# Nanobody substitutions at the interface with a DUF4258 domain-containing protein

The target is a DUF4258 domain-containing protein from Betaproteobacteria.

Target sequence: MGMPNQPLPFKLNDVNLLRLIREAAADTARVFITKHAKQRMRERKITPTQVHDCLRRGNVSEPAHATAKGDWQCSITWRNAGDEITVVTVLMRDENGDWVVVVTVF

Starting nanobody (VHH) binder, numbered sequentially along the chain: QVQLVESGGGLVQAGGSLRLSCAASGRISSRIDNGWFRQAQGKEREFVATIRWSDGSTYYTNSVKGRFTISRDDATNTVYLQMNSLKPEDTAIYYCAAIIFSRDPFDTDEDDYDYWGQGTQVTVSS

Folding the sequences together gives this model.
Amino acid sequence: MGMPNQPLPFKLNDVNLLRLIREAAADTARVFITKHAKQRMRERKITPTQVHDCLRRGNVSEPAHATAKGDWQCSITWRNAGDEITVVTVLMRDENGDWVVVVTVF
Amino acid sequence: QVQLVESGGGLVQAGGSLRLSCAASGRISSRIDNGWFRQAQGKEREFVATIRWSDGSTYYTNSVKGRFTISRDDATNTVYLQMNSLKPEDTAIYYCAAIIFSRDPFDTDEDDYDYWGQGTQVTVSS
């Protein structure tokens, strides 16, 4: 089922957003962790490996929504070894493909 | 992953012009905000100029308005700072910086910039 050719805003549900995030995050060069997110990681003792694992294996915990910039945001939560981390993620698309931006963690 | 490289610095007489370049390399989104900062000897690093990805609008610190122009060539991922009517107080190391996920409005706080170049020296002789 292809996307409509119409100029209407494309709506990206949780399932499709998560799939696109996982596809982009398979290549770590496509994942950008902001300075704010890195500070939060230090405060919470969350490693980059845990963040990448969350993007690849976690589930949507706060629904997909469009940002003011026209990107798509959701929260993804992953539980491992009794710990739970949540990564706030924005999917950005441009002429070079899809990019995953980690805005914050908790 | 992202590397910013400044060039174009040097020694110039007061009243002269220089053009700084900042080339981005690595895997980079085309949707970043760019800024220039400078640090004079013995002073804190200060904001100079920024250009927004979304609409190309620009913002300058007061001491450079009308003399400096920030611009961006999206085809080459290169940001420029055209510096005209240079004064000795413009002497500093100039740093290129980038915000990967823009937060609008114009961001003059260096702590919000994700990536930084190594800097290029500009020296303006009197």

All structures and binding changes described here are computational predictions, not experimental observations.

## The CDR1 and CDR3 loops

The first mutant combines S30G in CDR1 with E110L in CDR3, and it ranks lower than the starting design. Neither molecule can be placed on the target with confidence, so contacts cannot explain the difference. The starting design remains the reference, meaning the best design so far, from which each mutant is made and against which it is compared.

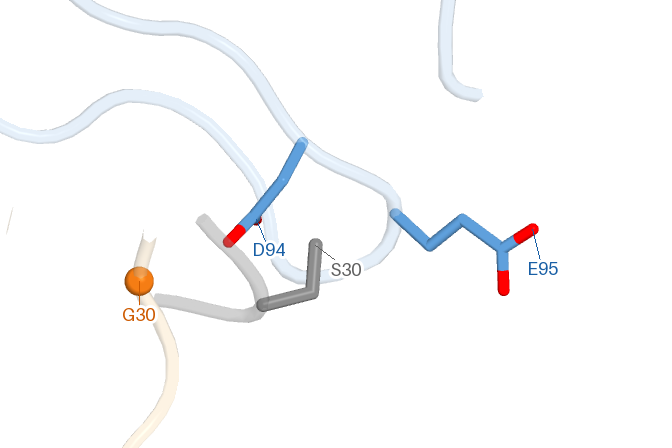
S30G is shown with the old side chain in gray, the new residue in orange, and target Asp94 and Glu95 in blue. Each close-up shows one of several predicted models, with close polar atoms joined by dashes; the text goes by what most predictions agree on, which may be fewer bonds.

With F106Y alone, in CDR3, the modelled interaction gets stronger, and this mutant becomes the reference. The nanobody now adopts a defined position on the target. Its Tyr106, which differs from phenylalanine by one hydroxyl, makes no persistent target contact, so the benefit may be indirect, perhaps through the conformation of the loop.

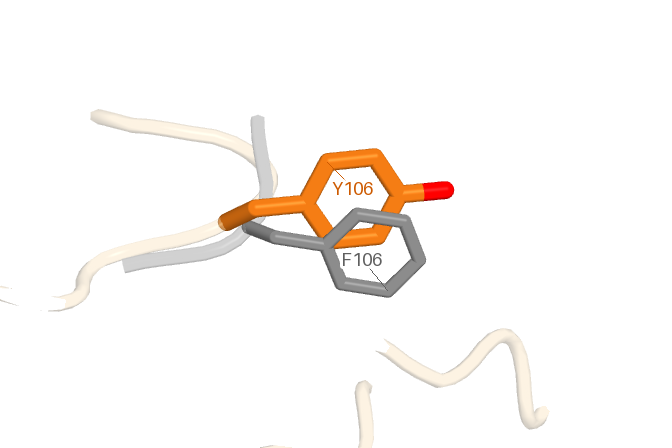
F106Y is shown with no target residue close enough to be drawn.

Combining I28V in CDR1 with S102N and Y115F in CDR3 sends computed binding down, and the reference is kept. In the reference, binder Ile28 grazes target Phe32, Asn96 and Trp99, binder Tyr115 also brushes target Phe32, and binder Ser102 has a backbone hydrogen bond with target Lys69. The mutant has no reliable placement. Asparagine could disturb the geometry of that backbone bond, but the three effects cannot be separated.

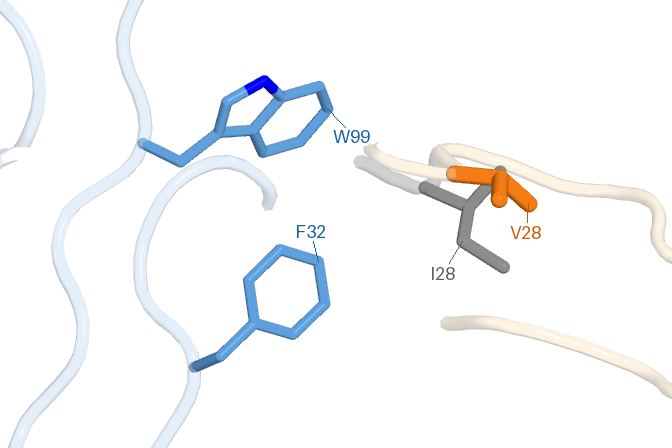
I28V is shown with target Phe32 and Trp99.

The CDR1 pair S29I and R31S comes out far behind in the prediction and is discarded. Before substitution, binder Ser29 hydrogen-bonds to target Asp94 and rests against target Trp99, while binder Arg31 forms a salt bridge with target Asp71 and lies along target Met92 and Asp94. Isoleucine has no hydroxyl, and serine has neither the charge nor the reach of arginine. Either loss could explain why the model no longer settles on a binding mode.

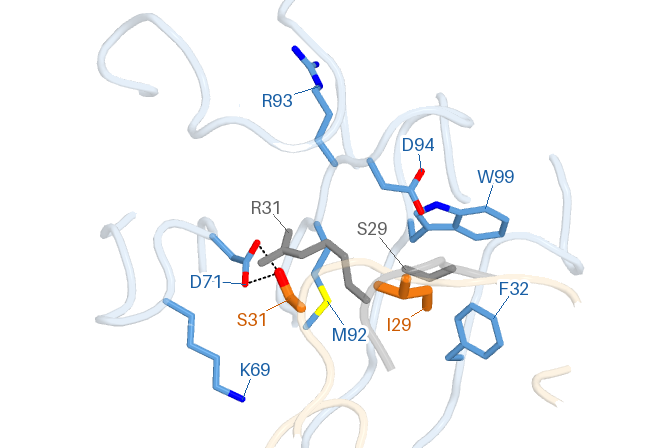
S29I and R31S are shown with target residues including Asp71, Met92, Asp94 and Trp99.

Together, R27K and S30Y in CDR1 and D111Y in CDR3 are predicted to destabilize the complex, and none is retained. Binder Arg27 pairs with target Asp27 and leans on target Ala29, although it lies near the like charge of target Arg30. Binder Ser30 hydrogen-bonds to target Asp94 and Glu95, and binder Asp111 holds target Lys35 through a salt bridge and a backbone hydrogen bond. Lysine preserves the positive charge, but the two tyrosines bring bulk to compact polar sites and remove an acidic partner. This is a plausible cost, though the mutant's placement is too uncertain to confirm it.

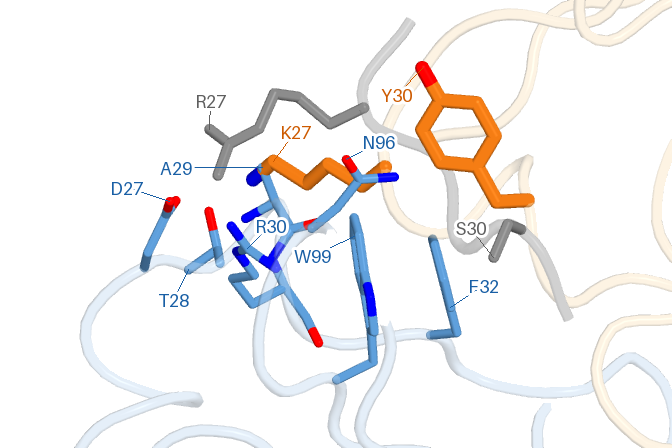
R27K and S30Y are overlaid on the reference pose, with target residues including Asp27, Ala29, Arg30 and Trp99.

A mutant carrying I32M in CDR1 with D104G and Y106F in CDR3 ranks lower and is set aside. None of the replaced residues touches the target consistently, and the mutant lacks a well-defined pose. Y106F reverses the earlier favorable substitution and so may contribute, but it is not isolated here.

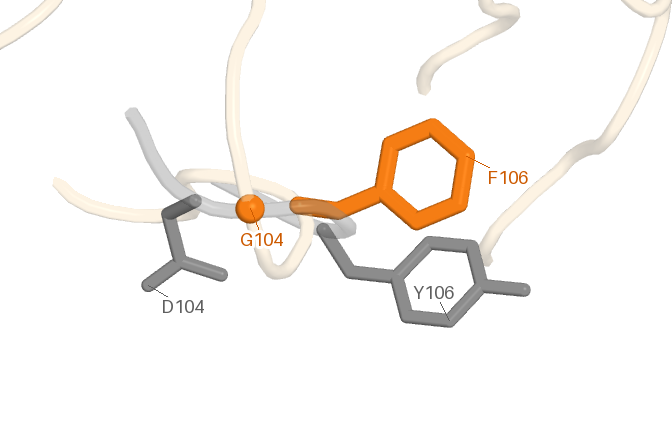
D104G and Y106F are overlaid on the reference pose, with no target residue near enough to appear.

When the CDR3 neighbors receive D112A and Y113F, computed binding goes down sharply, leaving the reference unchanged. Binder Asp112 and Tyr113 only skim target Lys35, and the mutant cannot be positioned reliably. Such light contacts do not account for so large a drop. The lost carboxylate and hydroxyl may instead support the loop or its electrostatic surroundings.

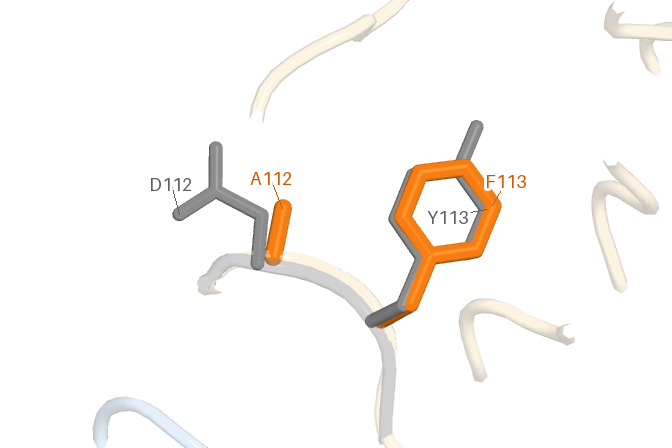
D112A and Y113F are shown with no target residue within drawing range.

The single CDR1 substitution R31Y makes the modelled interaction weaker, so arginine stays. Tyrosine could offer a packing surface to target Met92, but it cannot replace the salt bridge from binder Arg31 to target Asp71, and no dependable pose emerges. Together with the mutant containing R31S, this suggests that the site favors a long, positively charged side chain.

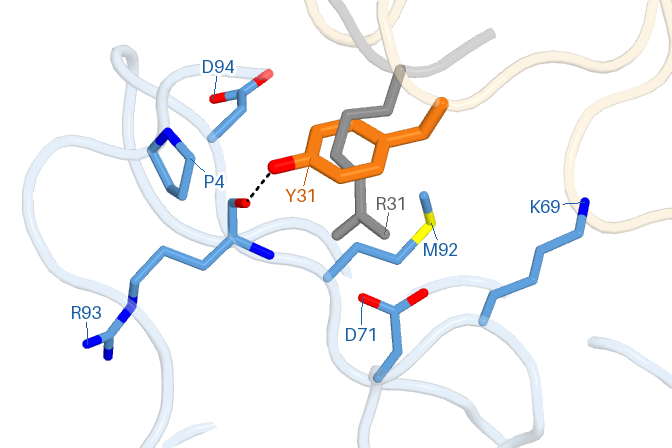
R31Y is shown with target residues including Lys69, Asp71, Met92 and Asp94.

D107S, alone in CDR3, comes out behind in the prediction and is not adopted. Binder Asp107 has no lasting contact with the target, yet with serine the nanobody's placement becomes uncertain. The contacts leave this result unexplained.

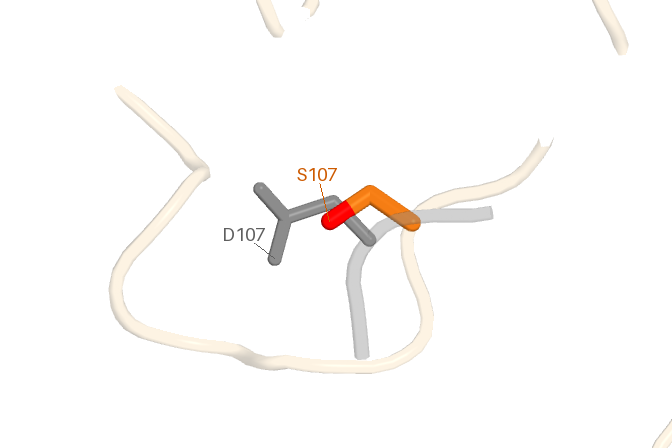
D107S is shown without target residues, as none is close enough.

## The target's strands and adjoining loops

S30T in CDR1 and R103Y in CDR3 are together predicted to stabilize the complex, and both enter the reference. Binder Thr30 keeps the backbone and side-chain hydrogen bonds that serine makes to target Asp94, but not the bond to target Glu95. Where binder Arg103 only grazes target Val103, the new tyrosine packs against it and hydrogen-bonds to target Gln73. A ring with a polar tip seems well suited to this mixed strand surface, although neither substitution is tested alone.

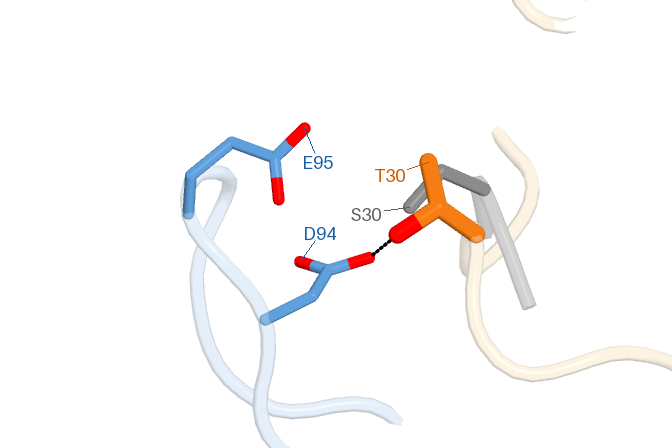
S30T is shown with target Asp94 and Glu95.

With Y103N and Y113G in CDR3, the modelled interaction gets much weaker, and both tyrosines are kept. Asparagine is probably too short to reproduce both the bond from binder Tyr103 to target Gln73 and its packing against target Val103. Glycine at binder position 113 removes a ring that brushes target Lys35 and may loosen the loop. The mutant has no trustworthy pose, but it is notable that both mutants altering binder Tyr113 fall far behind.

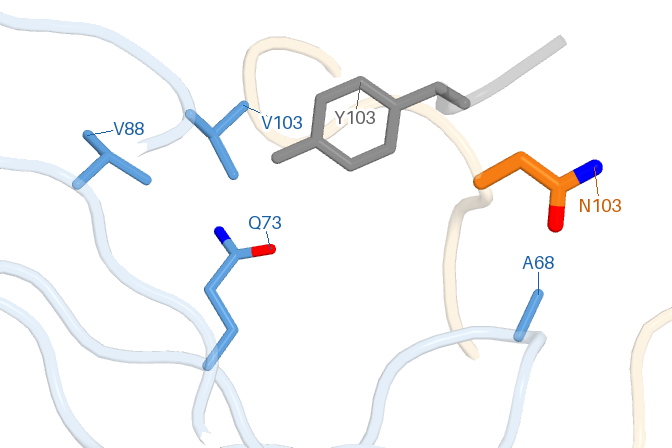
Y103N is shown with target Ala68, Gln73, Val88 and Val103.

The combination of S29I in CDR1 with F101G and Y115S in CDR3 ranks far lower and is dropped. In the reference, binder Phe101 covers target Thr67, Val90, Met92 and Val103, a largely hydrophobic patch on the strands. Binder Ser29 sits against target Trp99, and binder Tyr115 lightly meets target Phe32. Uncovering the patch is a likely reason that the mutant finds no definite position, though the other substitutions may share responsibility.

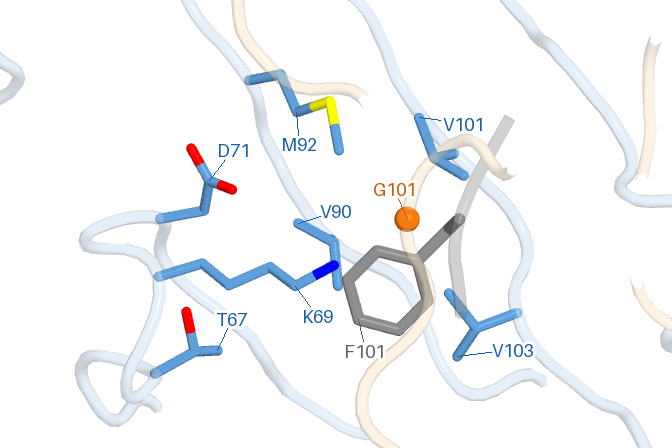
F101G is shown with target residues including Thr67, Val90, Met92 and Val103.

Computed binding goes up with I32Y in CDR1 and R52S in CDR2, and the pair is carried forward. Neither position contacts the target steadily before or after substitution, but nearby contacts shift. Binder Arg31 gains a hydrogen bond to the backbone of target Lys69 while losing its packing against target Asp94, and binder Trp53 comes to rest on target Lys69. The pair may therefore act by repositioning its neighbors.

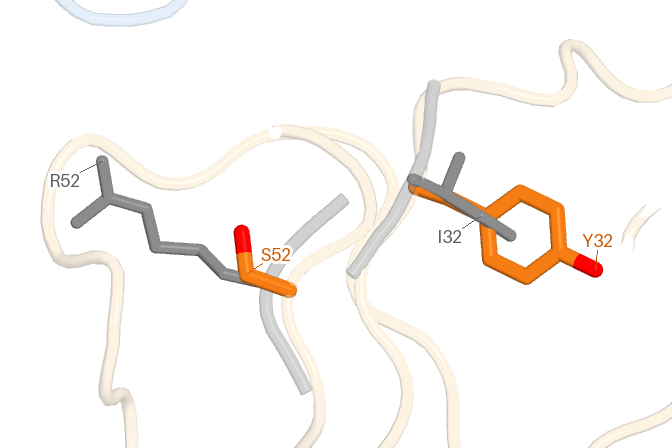
R52S and I32Y are shown with no target residue close enough to include.

A mutant with W53K in CDR2 and F101Y and Y115L in CDR3 comes out ahead in the prediction and becomes the reference. Binder Tyr101 retains packing against target Thr67, Val90 and Met92, exchanges target Val103 for Lys69, Asp71 and Val101, and adds hydrogen bonds to target Thr67 and Asp71. Tyrosine thus appears to cover the hydrophobic patch while satisfying its polar edge. Binder Leu115 packs against target Phe32, which its predecessor only brushes, whereas binder Lys53 loses the contact that tryptophan makes with target Lys69.

CDR1 adjusts as well. Binder Thr30 gains a hydrogen bond and packing with target Glu95, and binder Arg27 no longer lies against target Trp99. Binder Arg31 regains packing with target Asp94 but gives up target Met92 and the backbone of target Lys69. The improvement cannot be assigned to any one substitution.

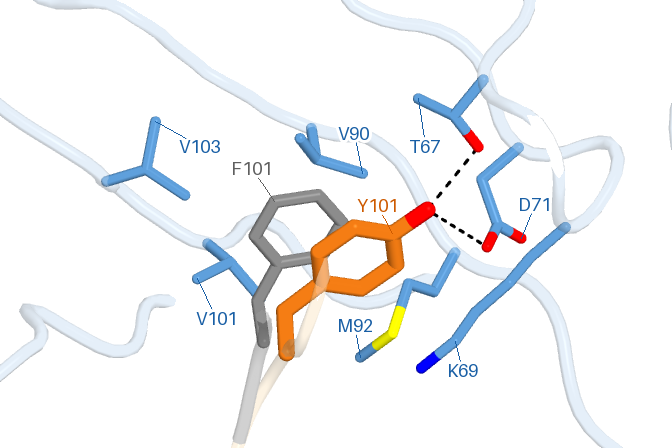
F101Y is shown with target residues including Thr67, Lys69, Asp71, Val90, Met92 and Val101.

D104R in CDR3 leaves computed binding essentially unchanged, and the reference keeps aspartate. Neither side chain engages the target persistently, which is consistent with the position tolerating a charge reversal.

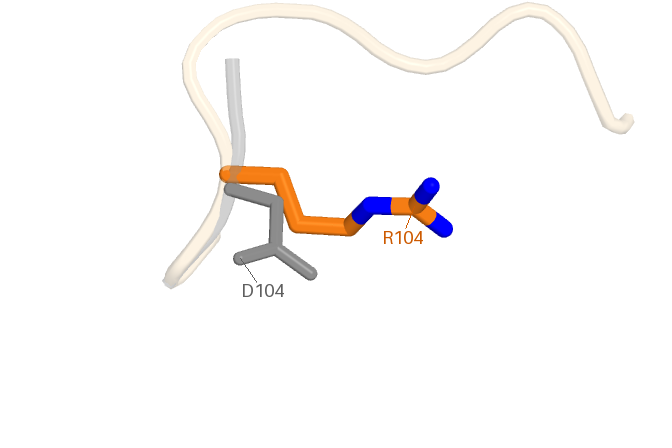
D104R is shown with no target residue near enough to be drawn.

## Binder position 30 and the target's acidic loop

T30I in CDR1, combined with Y103E and D107S in CDR3, is predicted to destabilize the complex substantially and is not kept. Binder Ile30 loses the hydrogen bonds that threonine makes to target Asp94 and Glu95, and binder Glu103 does not maintain the bond to target Gln73. Binder position 107 remains out of steady contact, although D107S alone ranks lower in an earlier background. Elsewhere, binder Arg31 recovers packing with target Met92, but binder Arg27 loses it with target Ala29, as does binder Tyr101 with target Thr67 and Lys69. Several of these losses probably contribute.

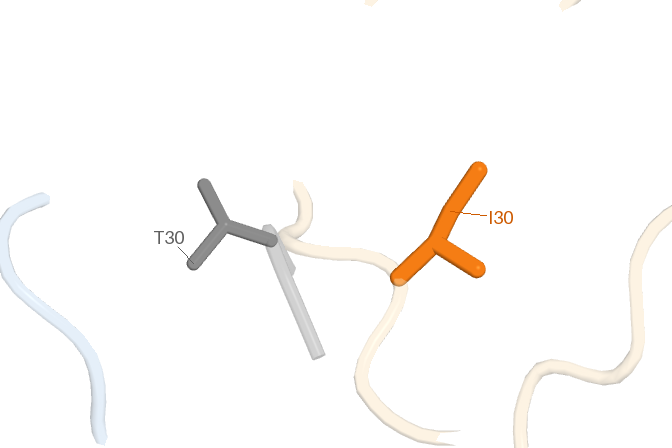
T30I is shown with the reference binder overlaid on the mutant's pose and no target residue close enough to be drawn.

Pairing T30S in CDR1 with L115G in CDR3 makes the modelled interaction much weaker, so the reference stands. Binder Ser30 only skims target Asp94 and Glu95, and binder Gly115 has no side chain to set against target Phe32. Binder Arg27 loses its salt bridge to target Asp27, binder Ser29 its packing with target Trp99, and binder Tyr101 its hydrogen bond to target Thr67. New packing of binder Arg27 and Ile28 against target Trp99, and of binder Ile100 against target Met92, evidently does not compensate. Because serine at position 30 does hydrogen-bond to the acidic loop in an earlier reference, the drop may reflect a wider shift involving L115G.

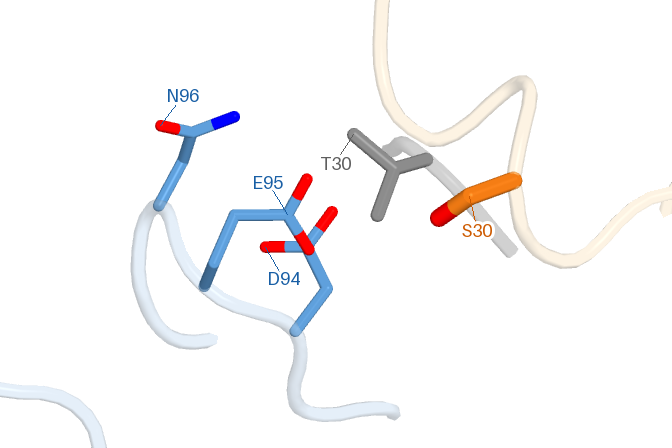
T30S is shown with target Asp94, Glu95 and Asn96.

On its own, T30I ranks far lower, and threonine is retained. Binder Ile30 packs against target Met92 and Trp99 in place of the hydrogen bonds to target Asp94 and Glu95. Binder Arg31 gains packing with target Met92, as does binder Tyr103 with target Val103. Binder Arg27 escapes the like charge of target Arg30 but loses its contacts with target Asp27 and Ala29. This isolated substitution suggests that added hydrophobic contact is a poor exchange for the polar bonds anchoring CDR1.

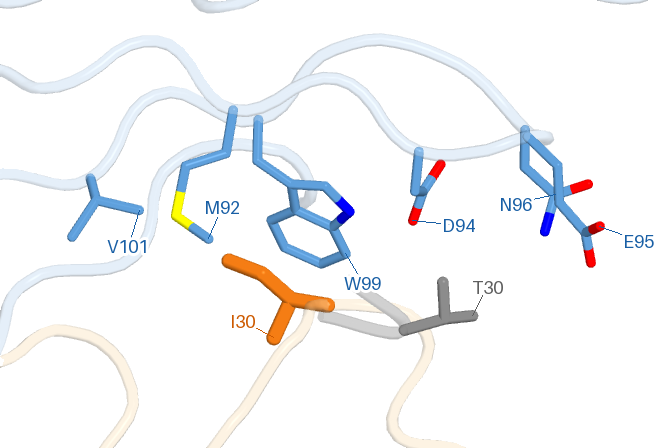
T30I is shown with target residues including Met92, Asp94, Glu95 and Trp99.

## The whole interface

The best design overall carries S30T, I32Y, R52S, W53K, F101Y, R103Y, F106Y and Y115L. It comes out far ahead of the starting nanobody in the prediction, and its interface is modelled with confidence.

Final sequence: QVQLVESGGGLVQAGGSLRLSCAASGRISTRYDNGWFRQAQGKEREFVATISKSDGSTYYTNSVKGRFTISRDDATNTVYLQMNSLKPEDTAIYYCAAIIYSYDPYDTDEDDYDLWGQGTQVTVSS

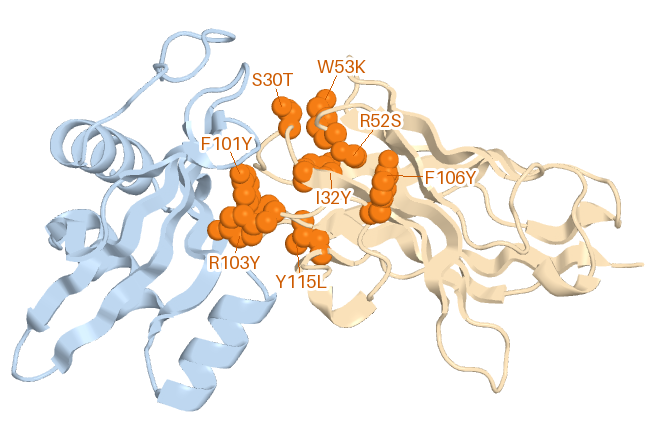
The final complex is shown with the target in pale blue, the binder in pale orange, and the side chains that differ from the start as orange spheres.

In CDR1, the predictions favor polar and charged partners for the target's loops. The clearest preferences, each supported by a single substitution, are hydroxyl-bearing threonine at binder position 30, facing target Asp94 and Glu95, and arginine at position 31, facing target Asp71. Binder Arg27 and Asp33 add salt bridges to target Asp27 and Lys69, respectively, and the small binder Ser29 fits against target Trp99.

In CDR3, they favor rings with polar tips over the strands, with binder Tyr101 covering target Val90, Met92 and Val101 while bonding to Thr67 and Asp71, and binder Tyr103 reaching target Gln73. Aliphatic binder Ile100 and Leu115 cover target Phe32. Binder Ser102 has a backbone bond with target Lys69, and acidic binder Asp111 and Asp114 engage the charge and backbone of target Lys35, respectively. These preferences rest on modelled contacts and combined substitutions, so they are individually less certain.

The predictions disfavor a hydrophobic replacement at binder position 30, loss of the charge at 31, and combinations that strip the larger side chains from 101, 103 or 115. They also argue against treating every residue outside the interface as free to change: binder position 104 tolerates a reversed charge, but Tyr106 and Asp107 are preferred to the alternatives tested despite making no steady contact with the target.